The target is the host cell division inhibitor Icd-like protein, or possibly one domain of it, and the binder is an antibody Fv.

Target sequence: MEWQHEVYRSVYVCGGVKIGAIYPPWHGTTQWRWRVWIASSTHPQNGRSESKEHAMRQVEGRFNAFLMTARLRPEGGVA

Starting design: VH: EVQLVESGGGLVQPGGSLRLSCAASGFTFSSYYMSWVRQAPGKGPEWVANIWPDGSTTHYVDSVKGRFTISRDNAKNSLYLQMNSLRAEDTAVYYCARKGDDDDSMGYWGQGTLVTVSS VL: DIQMTQSPSSLSASVGDRVTVTCRASEFIDDFLNWYQQKPGKAPKVLIYAADKLQSGVPSRFSGSGSGTDFTLTISSLQPEDFATYYCQQSIGNIYTFGQGTKLEIK

Predicted complex (target, then binder):
């Protein structure tokens, strides 16, 4: 699992599959935006964060919750 | 089935106050962020405010900040919009809205409740 | 903050025509672009989400394209029930902005 950095976003990838992304603040603003491509009818699939690190934790946390629900684990331990 | 029913609209003078309610059913209300969207006569929709599932995070369009307060009561499956210091430009149909099942669109809307701000 | 600009503001077309509506965002929104149809007296109805994904129950003559800042809604063969107003809407960050609308009228 890794972050891949593009000009307008950073993408969280697992095995070639896009899991989520973060977006730097728009011009003149400070909030980071984030999204997950994990289907959910009950949880927000995107939001805003006051820092890059918090936005990254939103994406990673949603993925880890998905793995726990599906009884999947990253090879060799906790991600 | 998802149902959203707004109430509390009416005629009010400039400077007055009004509280809108939205009764939700057919889904686990406490798991969803909710929005208010308004539409003035002859105009397009304008998102007004949203509130996250636990009530901890709210956002407002700039034109209503300081005057409107979005809130929710998860035990009653209800969303509210307290509107203070009302102005003529607040005249609109107000809709309660929820996200689509697997997307970030506004997939479910109520019938709307009309708010008219007039002397 | 962000502005969503639709073109054209209004449009006349005949049944069977191909119709194209555009939407431009003033900031990068990736694929966070939804299209809605609204008929008089009704709430808007989602047609397209995530720029190009067709909502369940929406006829396949509707399609969306674009990413980043420039987006298009296309109706491949206009039907009588398609005369309505169409709105684009950005949804990045759980904050929403609608375009001003495109009114599609029968010629």
């Amino acid at each position: 699992m890794e972050w891949q950095h593009e000009v307008y976003r950073s993408v969280y990838v697992c095995g070639g599959v896009k899991i989520g992304a973060i977006y730097p603040p728009w011009h003149g603003t400070t909030q980071w935006r984030w999204r997950v491509w994990i289907a959910s009818s009950t949880h927000p699939q995107n939001g805003r964060s006051e820092s890059k690190e918090h936005a990254m934790r939103q994406v990673e946390g949603r993925f880890n919750a998905f793995l726990m629900t599906a009884r999947l684990r990253p090879e060799g331990g906790v991600a | 089935e998802v149902q959203l029913v707004e109430s509390g609209g009416g005629l009010v003078q400039p400077g007055g106050s009004l509280r809108l309610s939205c009764a939700a059913s057919g889904f686990t209300f406490s798991s969803y962020y909710m929005s208010w969207v308004r539409q003035a006569p002859g105009k397009g929709p304008e998102w007004v405010a949203n509130i996250w599932p636990d009530g901890s995070t709210t956002h407002y369009v700039d034109s209503v900040k300081g005057r409107f307060t979005i809130s929710r009561d998860n035990a009653k499956n209800s969303l509210y919009l307290q509107m203070n210091s009302l102005r003529a430009e607040d005249t609109a149909v107000y809709y309660c809205a929820r996200k689509g099942d697997d997307d970030d669109s506004m997939g479910y809307w109520g019938q709307g409740t009309l708010v008219t701000v007039s002397s | 903050d962000i502005q969503m600009t639709q073109s054209p503001s209004s449009l006349s077309a005949s049944v069977g025509d191909r119709v194209t509506v555009t939407c431009r965002a003033s900031e990068f929104i990736d694929d966070f672009l939804n299209w809605y149809q609204q008929k008089p007296g009704k709430a808007p109805k989602v047609l397209i989400y995530a720029a190009d994904k067709l909502q369940s129950g929406v006829p396949s003559r509707f399609s969306g394209s674009g990413s980043g800042t420039d987006f298009t809604l296309t109706i491949s063969s206009l039907q009588p029930e398609d005369f309505a107003t169409y709105y684009c809407q950005q949804s990045i960050g759980n904050i929403y902005t609608f375009g001003q609308g495109t009114k599609l009228e029968i010629k």

The site combines target strand residues Y23, R33, R35 and N46 to R48 with loop residues Y8, R9, W26, H27 and A39 to Q45. Numbering is sequential along each chain, not by an antibody convention. Nothing here is measured: all structures and outcomes are computed. Each step changes the working design, the best one so far.

Would you keep the VH Y33F variant or drop it? Keep it; predicted binding improves, and it becomes the working design. This CDR-H1 ring still rests on target P44 without its hydroxyl, and a backbone hydrogen bond forms with target T42. VH P53 and K99 also reach target H43, and VH H59 meets target R48. The less polar ring may let this loop settle closer.

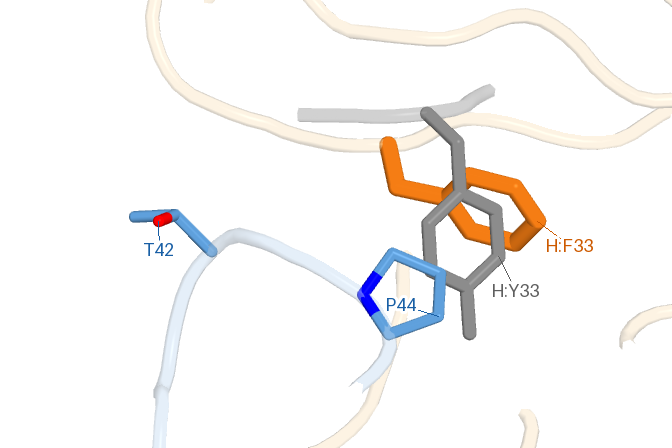
VH Y33F is shown with target T42 and P44, with the old side chain gray, the new one orange and target residues blue. Each close-up shows one of several predicted models, with close polar atoms joined by dashes; the text counts only contacts that most of the models share.

Say we engineer VL I29V+S91N into the binder: gain, loss, or no real change? No real change is predicted, so neither is kept. Before and after, VL 29 only grazes target W26 and VL 91 only grazes target N46. VH D104 gains contact with target P44 and Q45, while VH Y32 loses target S41.

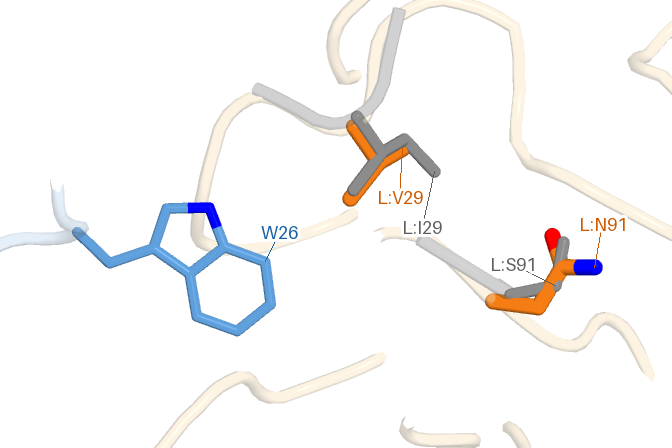
VL I29V+S91N is shown with target W26.

Is VH D101E+VL I29V an improvement or a regression? A predicted regression, and it is set aside. VH E101 in CDR-H3 makes a backbone hydrogen bond with target S41, which the aspartate only brushed, and VL V29 remains marginal to target W26. These contacts do not explain the loss.

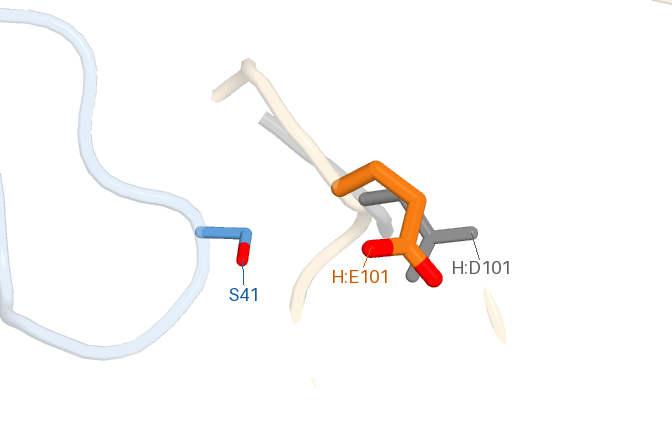
VH D101E is shown with target S41.

Does VH P53T+D103H with VL F32Q make the binder stick better? No, predicted binding is worse, and the working design stays. VL F32 lies against target Y23, R35 and N46, whereas glutamine keeps only R35. VH 53 moves from target H43 to T42, VH H103 skims target Q45, and VH F33 loses its backbone bond to T42 as CDR-H1 contacts rearrange. No single change can be blamed.

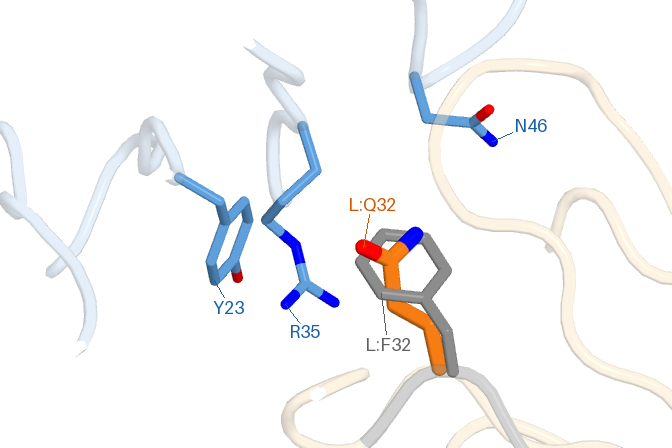
VL F32Q is shown with target Y23, R35 and N46.

Will the target be bound less tightly after VH D101E alone? No, about equally tightly in the prediction, and the change is not kept. Either acid only brushes target S41. Since VL I29V was also tolerated beside S91N, the earlier loss with VH D101E+VL I29V may belong to that pairing.

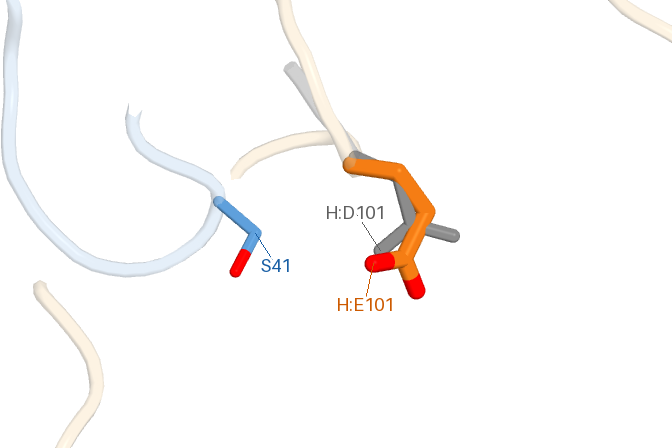
VH D101E is shown with target S41.

Would you keep or drop VH Y32G+D102P with VL F28V? Drop it; predicted binding suffers badly, and no reliable complex emerges. In the working design, VH Y32 covers target S41 and T42, VH D102 touches target A39, and VL F28 lies against target Y8 and Y23. Two rings vanish at once, while glycine and proline alter backbone freedom, so the cause cannot be singled out.

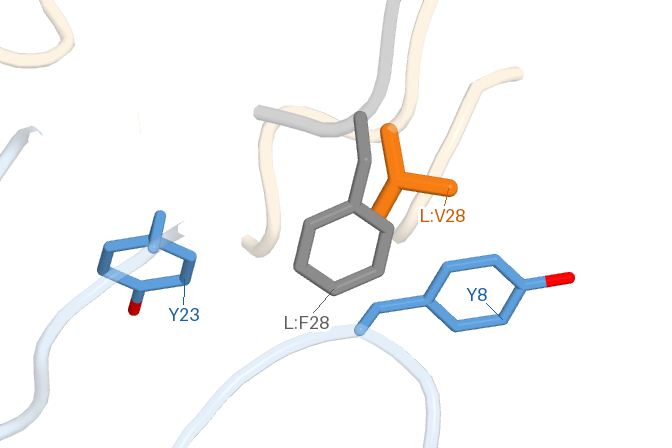
VL F28V is shown with target Y8 and Y23.

Suppose we build in VL F28L: gain, loss, or no real change? A large predicted loss, so phenylalanine stays. Leucine in this CDR-L1 position keeps target Y8 but loses Y23 and the backbone hydrogen bond to W26. VL E27 also loses its bond to the backbone of target H27, and new CDR-H3 contacts do not compensate. Spanning the two tyrosines probably takes a broad, flat ring.

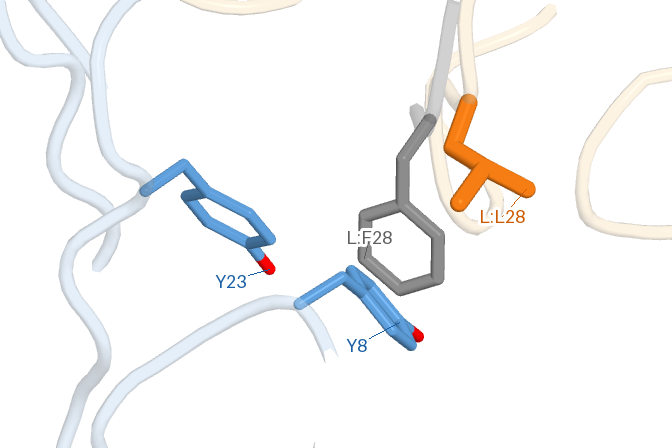
VL F28L is shown with target Y8 and Y23.

Is VL D30N an improvement or a regression over the working design? A steep predicted regression, with no dependable placement on the target, so it is discarded. The CDR-L1 aspartate forms salt bridges with target R9 and R35, and both touches and hydrogen-bonds to target Y23. Asparagine is nearly the same size but neutral, which suggests that charge is what matters between these arginines.

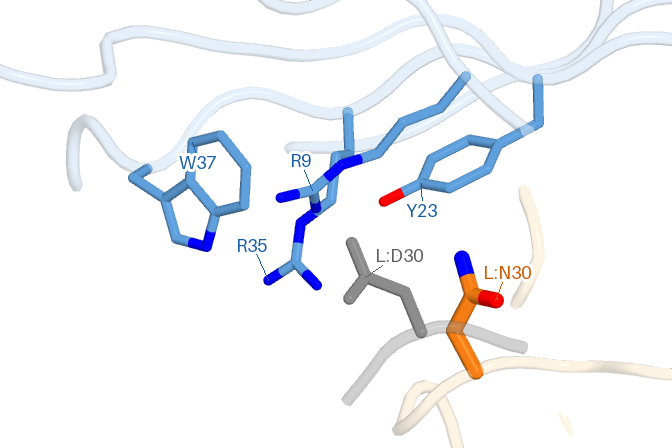
VL D30N is shown with target R9, Y23, R35 and W37.

In your view, does VL G93R help the binder hold on? No, modelled binding is far worse and the pose becomes uncertain, so glycine stays. VL G93 in CDR-L3 hydrogen-bonds through its backbone to target N46 and R48. That close approach probably leaves little room for a side chain, and arginine also brings positive charge near target R33 and R48.

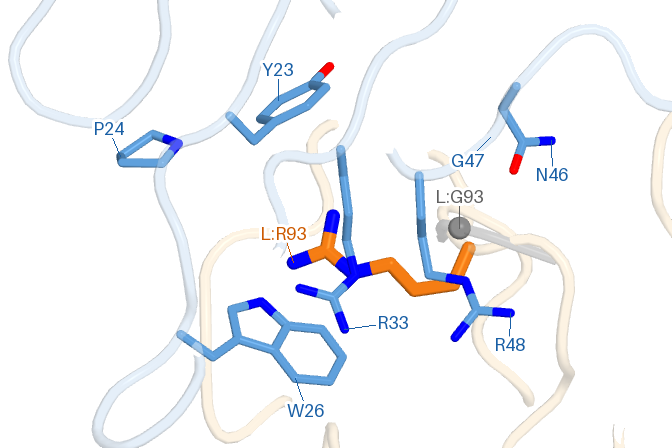
VL G93R is overlaid on the working design's pose, with target Y23, P24, W26, R33, N46, G47 and R48.

Will the target be held less tightly after VH K99Q+VL D30Q? Yes, far less tightly by prediction; no trustworthy pose is found, and both changes are dropped. VH K99 hydrogen-bonds to the backbone of target S40 and runs along S41, T42 and H43. Glutamine at VL 30 again removes the charge facing target R9 and R35. That could be enough by itself, so the lysine's share is unknown.

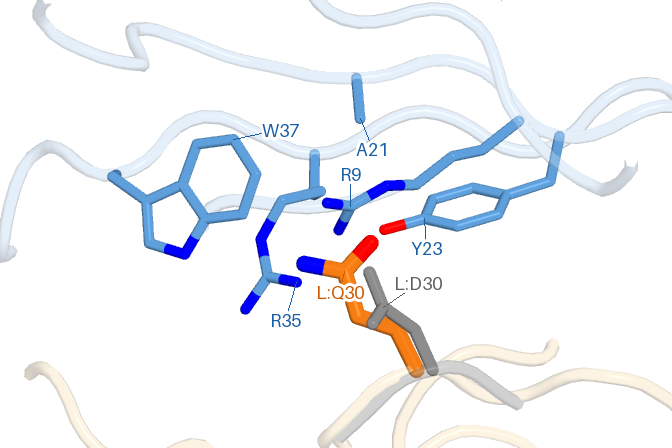
VL D30Q is overlaid on the working design's pose, with target R9, A21, Y23, R35 and W37.

Would you keep or drop VH F33Y with VL S91D+I95L? Drop it; predicted binding suffers. The restored tyrosine touches target H43 and P44 but lacks the backbone bond to T42, and VH K99 loses target S40 and H43. VL D91 still only grazes target N46, and VL L95 still meets target R48. This fits a preference for phenylalanine at VH 33, though the VL changes may contribute.

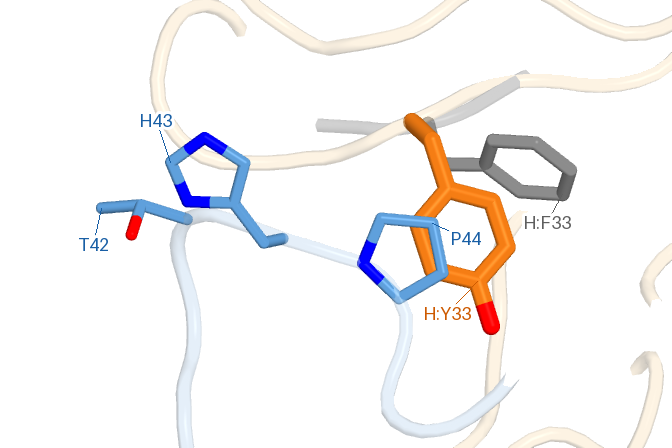
VH F33Y is shown with target T42, H43 and P44.

Say we introduce VH D103H+VL I95Q: gain, loss, or no real change? A predicted gain, and both enter the working design. VH 103 has no lasting contact with the target as either residue, and VL 95 lies against target R48 as either. The contacts explain neither the gain nor which change supplies it.

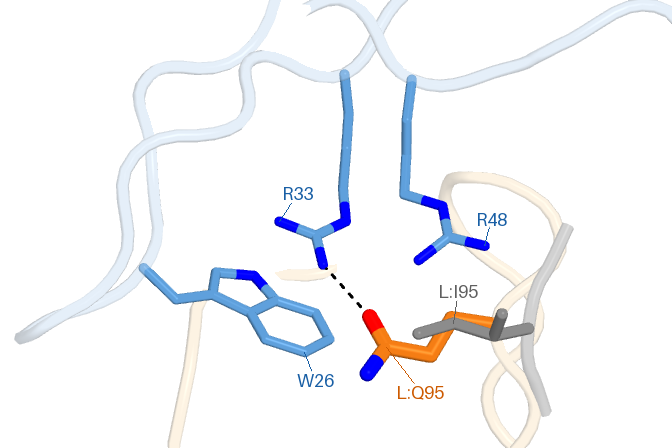
VL I95Q is shown with target W26, R33 and R48.

Is VH S31N+VL F32L an improvement or a regression? Neither; predicted binding is on par, and the working design stands. VH 31 stays against target T42. VL L32 keeps target R35 but gives up Y23 and N46, while VH K99 and D102 add contacts with target A39, S41 and P44. The ring at VL 32 thus seems replaceable here, although those gains could mask a cost.

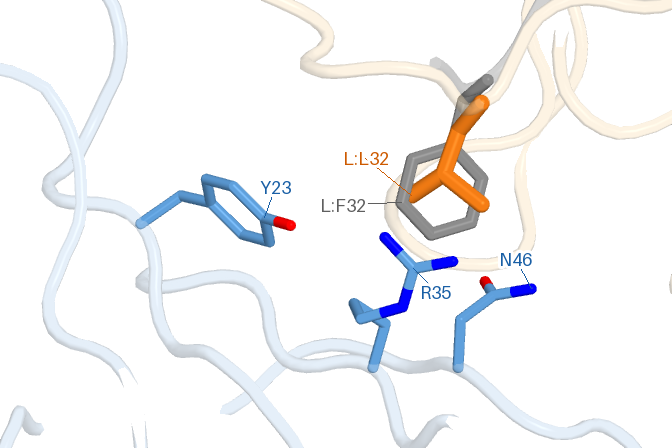
VL F32L is shown with target Y23, R35 and N46.

Does VH H59E with VL S91N+Q95I make the binder stick better? Yes, predicted binding improves, and all three are carried forward. In CDR-H2, VH H59 touches and hydrogen-bonds to target R48, whereas glutamate forms a salt bridge with it. VL I95 also lies against that arginine, and VL N91 remains marginal to target N46. CDR-H3 gains contacts with target A39, S41 and Q45, while VL E27 and N94 lose hydrogen bonds to the target backbone. The new charge pair is a plausible cause, but it is not tested alone.

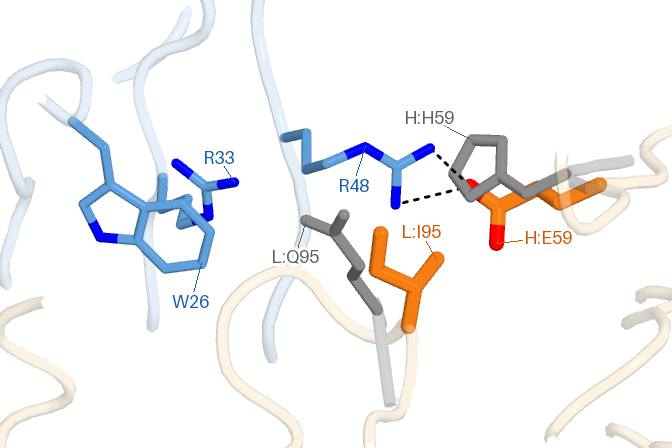
VL Q95I and VH H59E are shown with target W26, R33 and R48.

Will the target be bound less tightly after VL G93Y? Yes, much less tightly in the model, so glycine is retained. Tyrosine reaches target R33 but forfeits the backbone bonds to N46 and R48. VL F28 also loses its bond to target W26, and VH D102 loses target A39 and S41. Neutral tyrosine and charged arginine both do poorly here, pointing to bulk or a backbone shape that suits glycine.

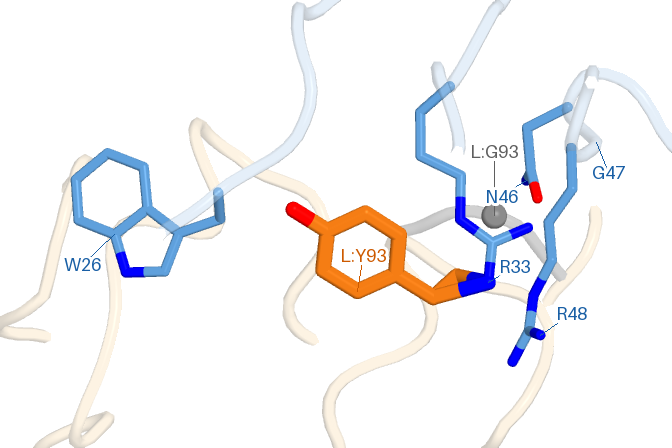
VL G93Y is shown with target W26, R33, N46, G47 and R48.

The best design overall carries VH Y33F+H59E+D103H and VL S91N, with VL 95 back to isoleucine. Its interface is confidently modelled, and its predicted binding is far better than that of the starting design.

Best design: VH: EVQLVESGGGLVQPGGSLRLSCAASGFTFSSYFMSWVRQAPGKGPEWVANIWPDGSTTEYVDSVKGRFTISRDNAKNSLYLQMNSLRAEDTAVYYCARKGDDHDSMGYWGQGTLVTVSS VL: DIQMTQSPSSLSASVGDRVTVTCRASEFIDDFLNWYQQKPGKAPKVLIYAADKLQSGVPSRFSGSGSGTDFTLTISSLQPEDFATYYCQQNIGNIYTFGQGTKLEIK

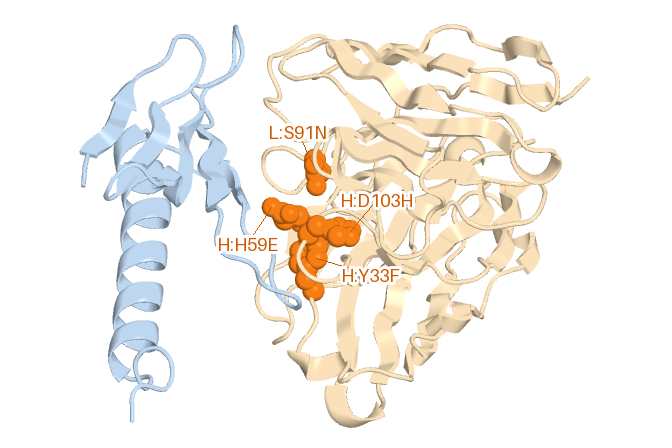
The whole final complex is shown with the target pale blue, the binder pale orange and side chains that differ from the start as orange spheres.

For this target, the predictions favor three VL features most clearly: an aromatic ring at 28 across target Y8 and Y23, a negative charge at 30 between target R9 and R35, and glycine at 93 beside target N46 and R48. Around them, VL D31 adds a salt bridge to target R35, and VL I92 covers target Y23, W26 and R33.

On VH, the predictions favor phenylalanine over tyrosine at 33, against target T42 and P44. With less certainty, they support glutamate at 59 facing target R48 and lysine at 99 along target S40 to H43. There appears to be more latitude at VH 31 and 101 and at VL 32, 91 and 95, depending on the accompanying changes. What they argue against is trading the VL 28 ring for an aliphatic side chain, neutralizing VL 30, or placing a bulky residue at VL 93.